The surface covered by this nanobody lay across two helices of the target, an HMA domain-containing protein, and the loops beside them. It was rich in acidic side chains, with a small nonpolar patch on one helix and exposed backbone in the loops. All structures and outcomes described here are computed predictions, and none comes from an assay.

Target sequence: MTNKDFQFKTNLSCGGCVSKVQSDLDNAEGICHWNVDTNNQDKILTVSSKGISEDEIIAILKSKGFAAEPIV

Starting nanobody sequence: QVQLVETGGGLVQAGGSLRLSCAASGRSLSHFHIAWFRQAPGTEREFVALIRRLGSTTYADSVKGRFVISRDNDKNMAYLQMNSLKSEDTAIYYCGAPLYLLKNRAGSAEAVNYWGQGTQVTVSS

Modelled complex:
């Protein structure tokens, strides 16, 4: 099984915004690990996938009112 | 966006079989998990079966061993083969496409964002 890394620009910019998505990201099927880089304007989300698709990650953020754009 | 349409429902005697079909349009099913739910009058929608995007399956205990979910991504179809039907299987059956799955809530109707209109299955004794 080969993991893939995905990166996204997000709008997780407010205090506590990451905490709003944390439970779903921690419990999503197919995520190996994830991280949000809060040190820049783009709030880059990195996900190491063991089966989750980019579309599913976008849907997780959207369910909590946030956006994610894949970085190629 | 994906549109889902169920077919194959009908009246069947207890012990009989039916095969439900879920036809997808708008996007390829290869990108989606597909689940079947059912709803009897006066109840909430109940999880029946899930087939994941990559093919693994999960069944409700009440149907395990009797129902088989499958998918054919080339035809953009998912199926529910229902065998050994009982009167308690009478319900409207819905095909749904959850956007993502949570480890502890994979069978939750709240996780489903695209639903078909449903097909009636009636099992007479």
């Amino acid at each position: 099984m080969t993991n893939k890394d995905f990166q996204f620009k997000t709008n997780l910019s407010c205090g506590g915004c990451v905490s709003k998505v944390q439970s779903d990201l921690d419990n999503a099927e197919g995520i190996c690990h994830w991280n949000v880089d809060t040190n820049n304007q783009d709030k880059i989300l990195t996900v190491s996938s063991k089966g989750i698709s980019e579309d599913e990650i976008i849907a997780i953020l959207k369910s909590k009112g946030f956006a994610a754009e894949p970085i190629v | 966006q994906v549109q889902l349409v169920e077919t194959g429902g009908g009246l069947v005697q207890a012990g009989g079989s039916l095969r439900l079909s879920c036809a997808a349009s708008g996007r390829s099913l290869s990108h989606f998990h597909i689940a079947w739910f059912r709803q009897a009058p006066g109840t909430e929608r109940e999880f029946v079966a899930l087939i994941r995007r990559l093919g693994s399956t999960t069944y409700a205990d009440s149907v395990k061993g009797r129902f088989v979910i499958s998918r054919d991504n080339d035809k953009n179809m998912a199926y529910l083969q229902m065998n050994s039907l009982k009167s308690e299987d009478t319900a409207i059956y819905y095909c749904g496409a959850p956007l993502y799955l949570l480890k502890n809530r994979a069978g939750s109707a709240e996780a489903v964002n695209y639903w078909g209109q449903g097909t009636q299955v009636t099992v007479s004794s």

Residues are numbered sequentially along each chain, not by an antibody scheme. In the starting model, the binder's CDR3 loop ran from the target's Ala59 and Ile60 to its Asp24–Glu29 stretch, while CDR2 presented arginines to the target's Glu29 and Glu56. In CDR1, the binder's Arg27 paired with the target's Asp55, and its His33 hydrogen-bonded to the target's Glu56. Every change was made in the binder and compared with the reference, the best design up to that point.

The first trial made the change Arg53→Phe in CDR2. The arginine had formed a salt bridge with the target's Glu56 and a hydrogen bond to the backbone of its Gly51. Predicted affinity diminished relative to the reference. The phenylalanine packed against the target's Ser53, but a nonpolar ring can neither pair with a carboxylate nor donate a conventional hydrogen bond, which probably explained the loss. The starting design remained the reference.

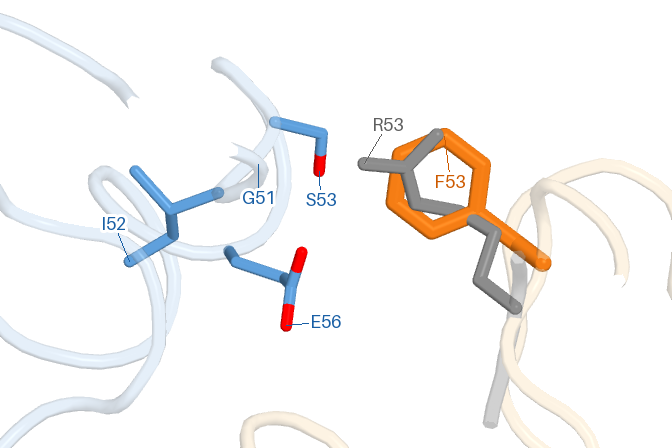
Arg53→Phe near the target's Gly51, Ser53 and Glu56, with the old side chain in gray, the new one in orange and target residues in blue. These views use one predicted model apiece and draw its polar contacts as dashes; the text goes by what most predictions agree on, which may be fewer bonds.

Trial 2 combined Arg53→Tyr + Leu102→Ile, replacing the same arginine and a CDR3 leucine that had rested on the target's Asp24 and Asn27. Introduced into the reference, the pair produced a loss in predicted binding. Tyrosine kept a hydrogen bond to the target's Gly51 backbone but offered Glu56 no charge, and isoleucine only grazed the target's Asn27 and Glu29. The binder's Tyr100 also lost its hold on the target's Ser63. Either change could have been responsible, and neither was kept.

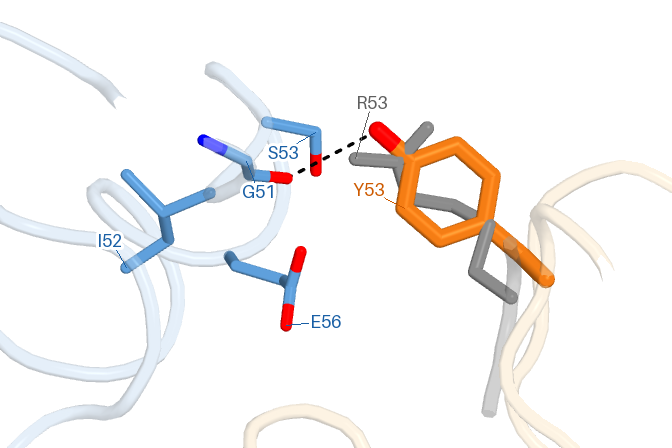
Arg53→Tyr beside the target's Gly51, Ser53 and Glu56.

Trial 3 tested Leu101→Thr in CDR3. The leucine had lain against the target's Glu29, and the two residues shared a backbone-to-backbone hydrogen bond. With threonine in place, modelled binding was weaker than for the reference. The backbone bond survived and threonine added another hydrogen bond to Glu29, but the packing at this position disappeared. An exposed hydrogen bond competes with water, so it may have been poor compensation for the leucine's nonpolar surface. The change was dropped.

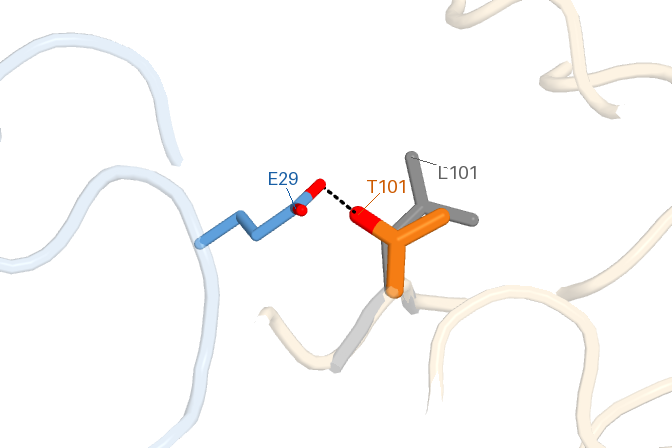
Leu101→Thr next to the target's Glu29.

Trial 4 introduced Leu99→Tyr + Leu101→Asp. These CDR3 leucines had packed against the target's Ala59 and Glu29, respectively. Put simply, the binder was predicted to stick much less tightly. No reliable binding arrangement emerged, so new contacts could not be read. Aspartate may have been repelled by the target's Glu29, or tyrosine may have been too bulky beside its Ala59. Both leucines stayed.

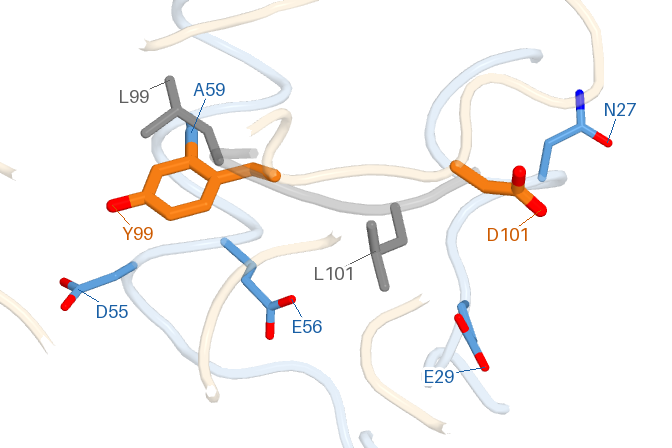
Leu99→Tyr + Leu101→Asp with the target's Asn27, Glu29, Asp55, Glu56 and Ala59.

Trial 5 made Arg52→Leu + Arg53→Leu in CDR2, where the arginines had formed salt bridges with the target's Glu29 and Glu56, respectively. Carrying the two leucines, the binder was expected to bind far worse than the reference, and it could not be placed on the target with confidence. The likely cause was the loss of positive charge facing an acidic surface, although the share of each change was unknown. The variant was discarded.

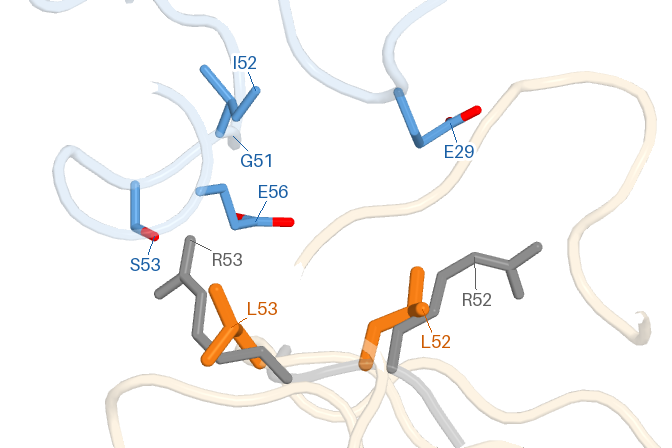
Arg52→Leu + Arg53→Leu with the target's Glu29, Gly51, Ser53 and Glu56.

Trial 6 examined Gly107→Arg, at a CDR3 position that had made no lasting contact with the target. Predicted affinity improved over the reference. The arginine made no lasting contact either, and some packing of the binder's Leu102 and Lys103 was lost, so the contacts did not explain the gain. Long-range attraction to the acidic target was one possibility, and a less flexible loop was another. This variant became the reference.

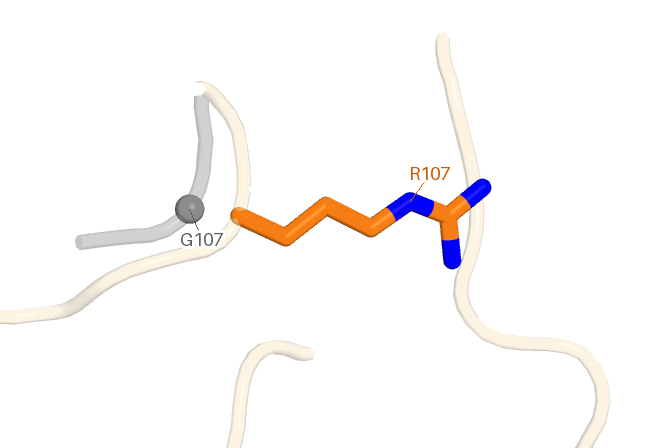
Gly107→Arg, with no target residue near enough to be drawn.

Trial 7 added Thr58→Asp + Leu99→Ile. The threonine, in CDR2, had no persistent partner on the target, whereas the leucine had touched the target's Ala59. Together the changes produced a gain in computed binding. Aspartate likewise found no steady partner, and isoleucine still packed on Ala59, while the binder's His33 and Tyr100 each gave up some packing. The contacts offered no clear reason for the gain, and neither change could be credited separately. Both joined Arg107 in the new reference.

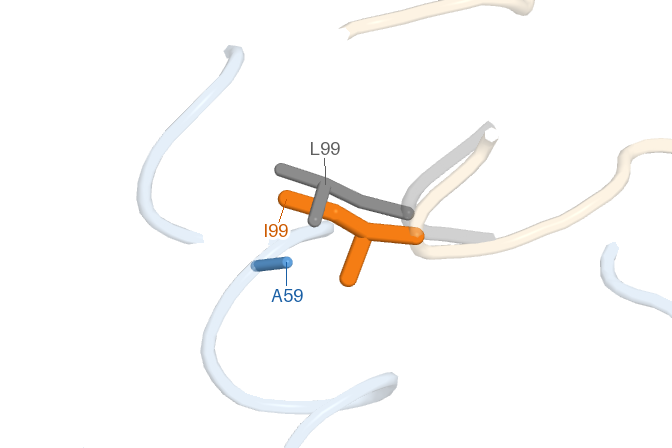
Leu99→Ile against the target's Ala59.

Trial 8 made Arg52→Gly, removing the side chain that had paired with the target's Glu29. With glycine in place, predicted binding was weaker than for the reference. Position 52 no longer held any steady contact. Elsewhere, the binder's Asn104 packed on the target's Asn27 and its Arg105 formed a salt bridge with the target's Asp24, but these apparently did not make up for the missing charge beside Glu29. Arg52 was retained.

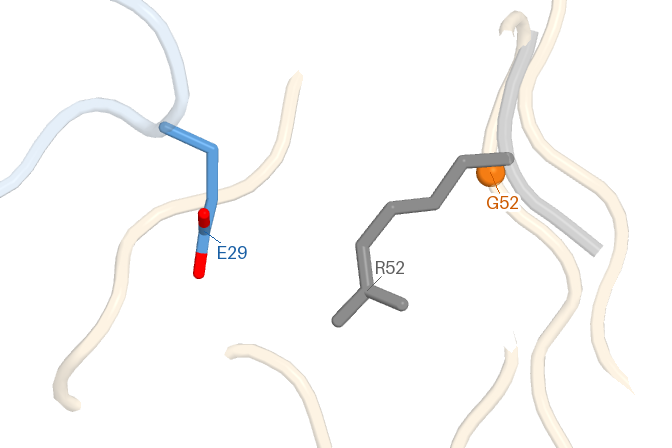
Arg52→Gly near the target's Glu29.

Trial 9 tested Leu54→Phe in CDR2. In the current reference, this leucine rested on the target's Gly51. The change was predicted to make the binder stick less tightly. Despite its greater size, phenylalanine made no consistent contact with the target. Glycine leaves its backbone open to close packing, and the rigid ring perhaps could not settle there as leucine had. The reference stood.

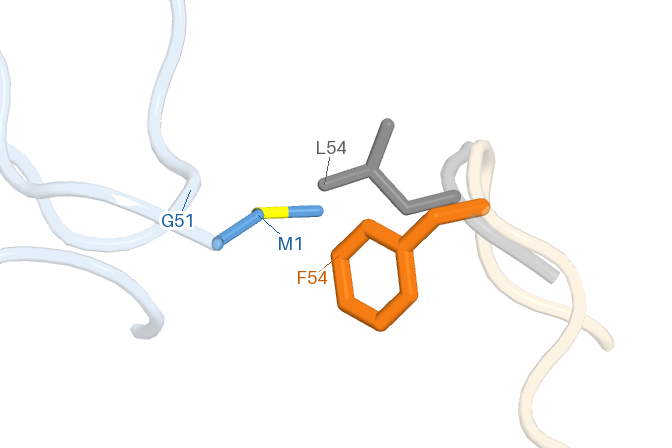
Leu54→Phe with the target's Met1 and Gly51.

Trial 10 combined Leu54→Ile + Lys103→Glu. The leucine had covered the target's Gly51, and the CDR3 lysine had packed on the target's Asn27 and Glu29 while bonding backbone to backbone with Asn27. Carrying both changes, the binder was modelled as binding worse than the reference. Isoleucine scarcely reached Gly51. Glutamate preserved the backbone bond and the packing on Glu29, but lost the packing on Asn27. Poorer fit and a negative charge beside the target's Glu29 were both plausible causes, and neither change went forward.

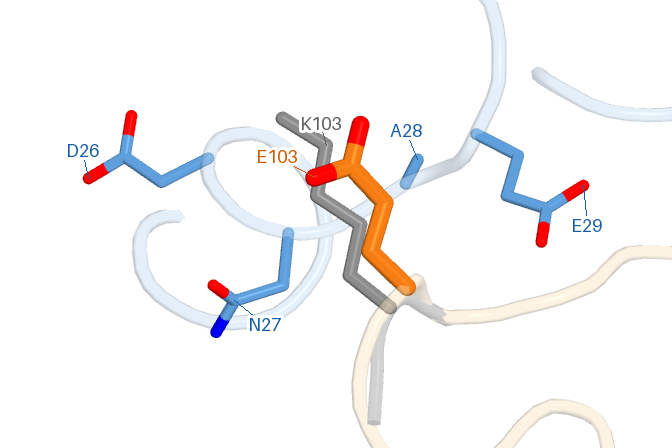
Lys103→Glu alongside the target's Asp26, Asn27, Ala28 and Glu29.

Trial 11 made Tyr100→Met in CDR3. The tyrosine had lain across the target's Glu56, Ala59 and Ile60 and hydrogen-bonded to its Ser63. Predicted affinity fell far below that of the reference. Methionine still touched Glu56 and Ile60, but lost both Ala59 and the bond to Ser63. This helix face seemed to suit a broad ring with a polar tip, which a slender, flexible chain could not imitate. Tyr100 was kept.

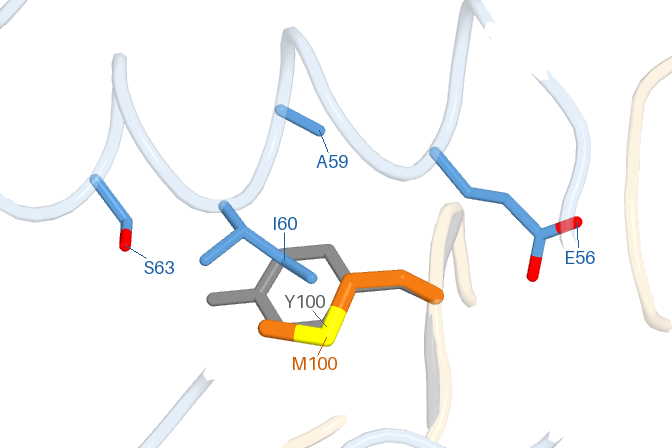
Tyr100→Met over the target's Glu56, Ala59, Ile60 and Ser63.

Trial 12 introduced Leu101→Ile + Leu102→Pro. The first leucine had packed and backbone-bonded with the target's Glu29, and the second now lay on its Asp24, Asn27 and Ala28. The pair produced a large loss in predicted binding, and no dependable pose was found. Isoleucine branches close to the main chain, and proline restricts its geometry, so either might have distorted a segment that bonded to the target through its backbone. The reference was unchanged.

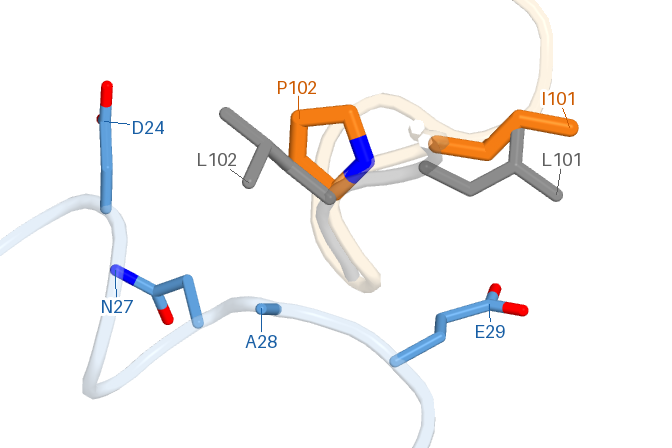
Leu101→Ile + Leu102→Pro, overlaid on the reference's pose, with the target's Asp24, Asn27, Ala28 and Glu29.

Trial 13 paired Leu101→Phe + Ala109→Gly. The leucine had sat against the target's Glu29, while the alanine, further along CDR3, had no regular contact. With these changes in place, computed binding was far weaker than for the reference, and the binder's position was uncertain. The ring may have fitted poorly, or glycine may have loosened the loop; this trial alone could not distinguish the two. Neither was adopted.

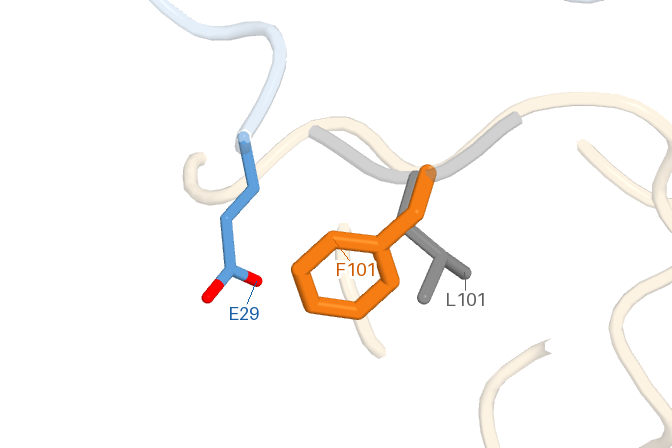
Leu101→Phe beside the target's Glu29.

Trial 14 made Leu102→Lys + Lys103→Asn. Between them, the original residues had covered the target's Asp24, Asn27, Ala28 and Glu29. The binder was predicted to stick far less tightly, and the modelling gave no trustworthy complex. Overall charge was conserved, which suggested that the placement of charge and nonpolar surface mattered along this stretch, though the two changes could not be separated. Both were set aside.

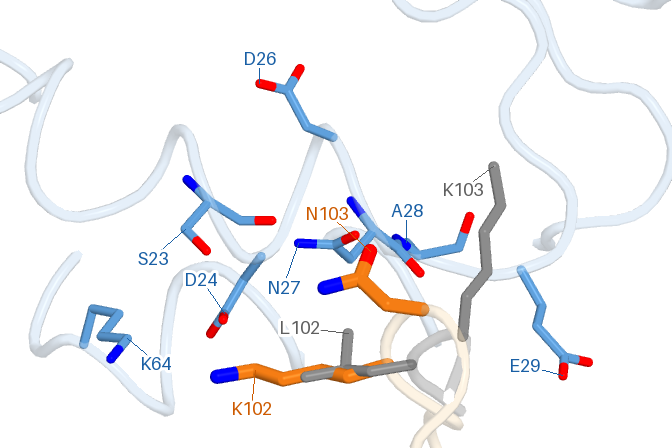
Leu102→Lys + Lys103→Asn, overlaid on the reference's pose, near the target's Asp24, Asn27, Ala28 and Glu29.

Trial 15 tested Leu101→Tyr + Ala106→Tyr in CDR3. The leucine had packed on the target's Glu29, and the alanine had just brushed the same residue. Carrying both tyrosines, the binder was expected to bind far worse than the reference. Its placement was too uncertain to show contacts, but two large rings may have crowded the space around Glu29. The variant was not kept.

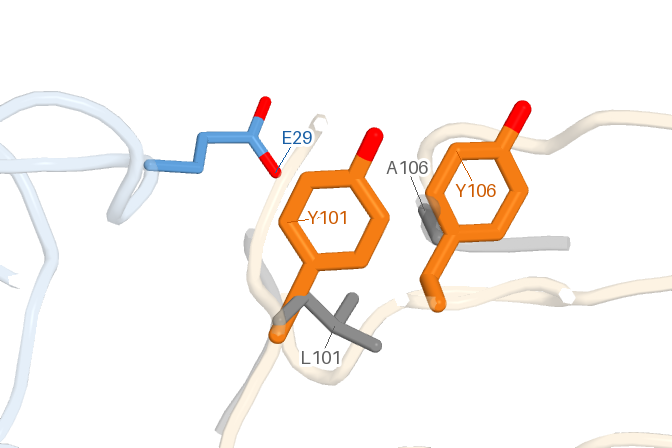
Leu101→Tyr + Ala106→Tyr around the target's Glu29.

Trial 16 made Leu101→Phe alone, again replacing the leucine that lay on the target's Glu29. Predicted affinity dropped sharply from the reference. Phenylalanine retained both the packing and the backbone bond. The binder's Ile99 gained contact with the target's Glu56, while its Leu102 lost the target's Ala28. These small shifts hardly explained so large a loss, though they might have reflected a loop displaced by the ring. Phenylalanine was thus enough to account for trial 13 without the glycine, and Leu101 stayed.

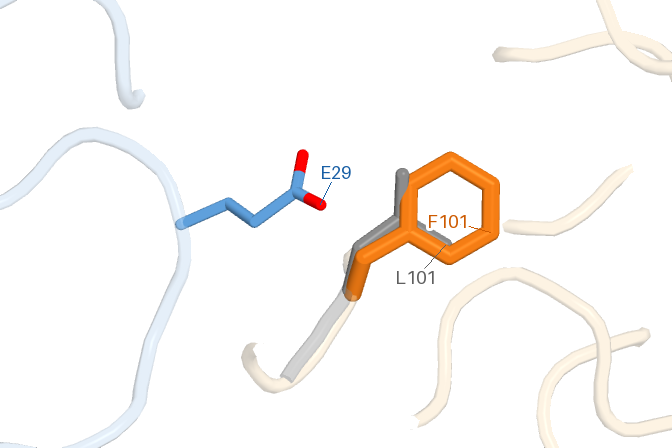
Leu101→Phe as a single change, with the target's Glu29.

Trial 17 examined Leu54→Gly, deleting the side chain that had rested on the target's Gly51. Introduced into the reference, it produced a loss in modelled binding, and the position made no stable contact. Since larger, differently branched and absent side chains had all lost most or all of this packing, leucine's particular reach and shape probably mattered. The change was rejected.

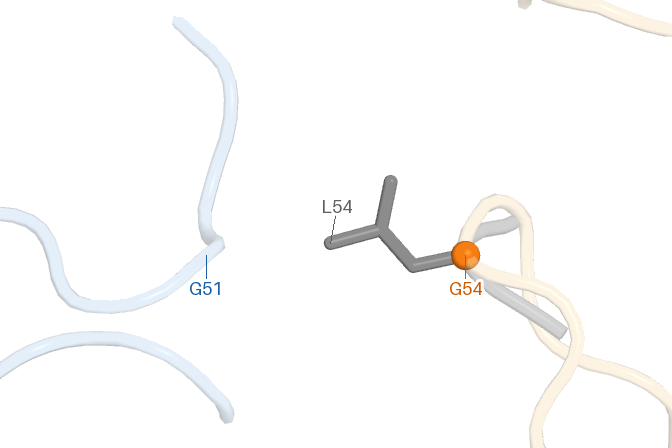
Leu54→Gly opposite the target's Gly51.

Trial 18 combined Tyr100→Phe + Leu101→Arg. The tyrosine had packed on the target's Glu56, Ala59 and Ile60 and bonded to its Ser63, and the leucine had packed on its Glu29. With both changes in place, predicted binding was much weaker than for the reference, and no convincing pose resulted. Phenylalanine lacked the hydroxyl for Ser63, and arginine, although opposite in charge to Glu29, lacked leucine's compact nonpolar shape. Either could have contributed, and neither was carried forward.

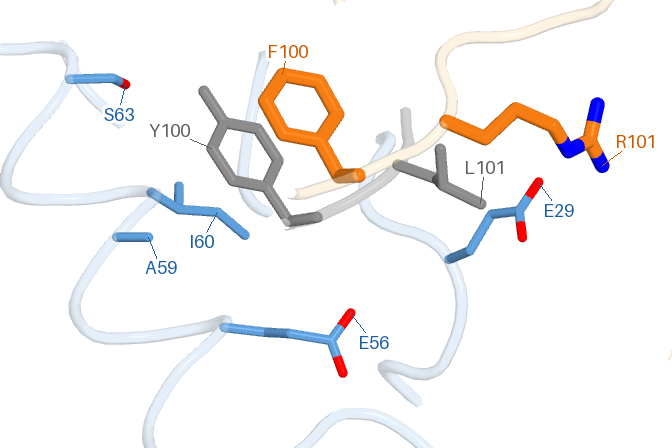
Tyr100→Phe + Leu101→Arg, overlaid on the reference's pose, with the target's Glu29, Glu56, Ala59, Ile60 and Ser63.

The best design overall was the one from trial 7, carrying Thr58→Asp + Leu99→Ile + Gly107→Arg. It was predicted to bind far better than the starting nanobody, and its interface was modelled with confidence.

Final nanobody sequence: QVQLVETGGGLVQAGGSLRLSCAASGRSLSHFHIAWFRQAPGTEREFVALIRRLGSTDYADSVKGRFVISRDNDKNMAYLQMNSLKSEDTAIYYCGAPIYLLKNRARSAEAVNYWGQGTQVTVSS

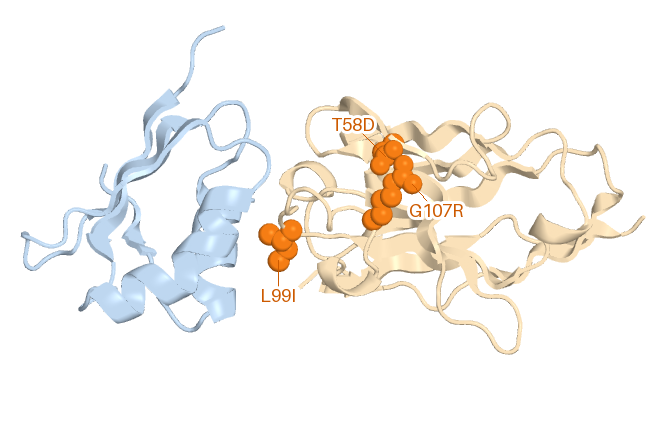
The whole final complex, with the target in pale blue, the binder in pale orange and the side chains that differ from the start as orange spheres.

The predictions favored a binder that met this target's acidic residues with well-placed positive charges and covered the surface between them with closely fitting side chains. In CDR2, that meant Arg52 for the target's Glu29, Arg53 for its Glu56 and Gly51 backbone, and Leu54 lying on that glycine. The binder's His33 also bonded to the target's Glu56, but was never varied. In CDR3, the favored residues were an aliphatic Ile99 on the target's Ala59, Tyr100 with its ring on the helix and its hydroxyl at the target's Ser63, and Leu101 on the target's Glu29. The binder's Leu102 and Lys103 completed the cover of the target's Asp24–Glu29 stretch, though they were changed only in combinations.

The predictions argued against removing either CDR2 arginine, giving up the ring at position 100, or exchanging the leucines at 54 and 101, even for other hydrophobic residues. Less certainly, they disfavored acidic side chains near the target's Glu29 and proline in the segment that bonded to its backbone. The predicted gains came from designs that left these contact residues intact and changed positions outside the direct interface, in one case together with a conservative exchange at position 99.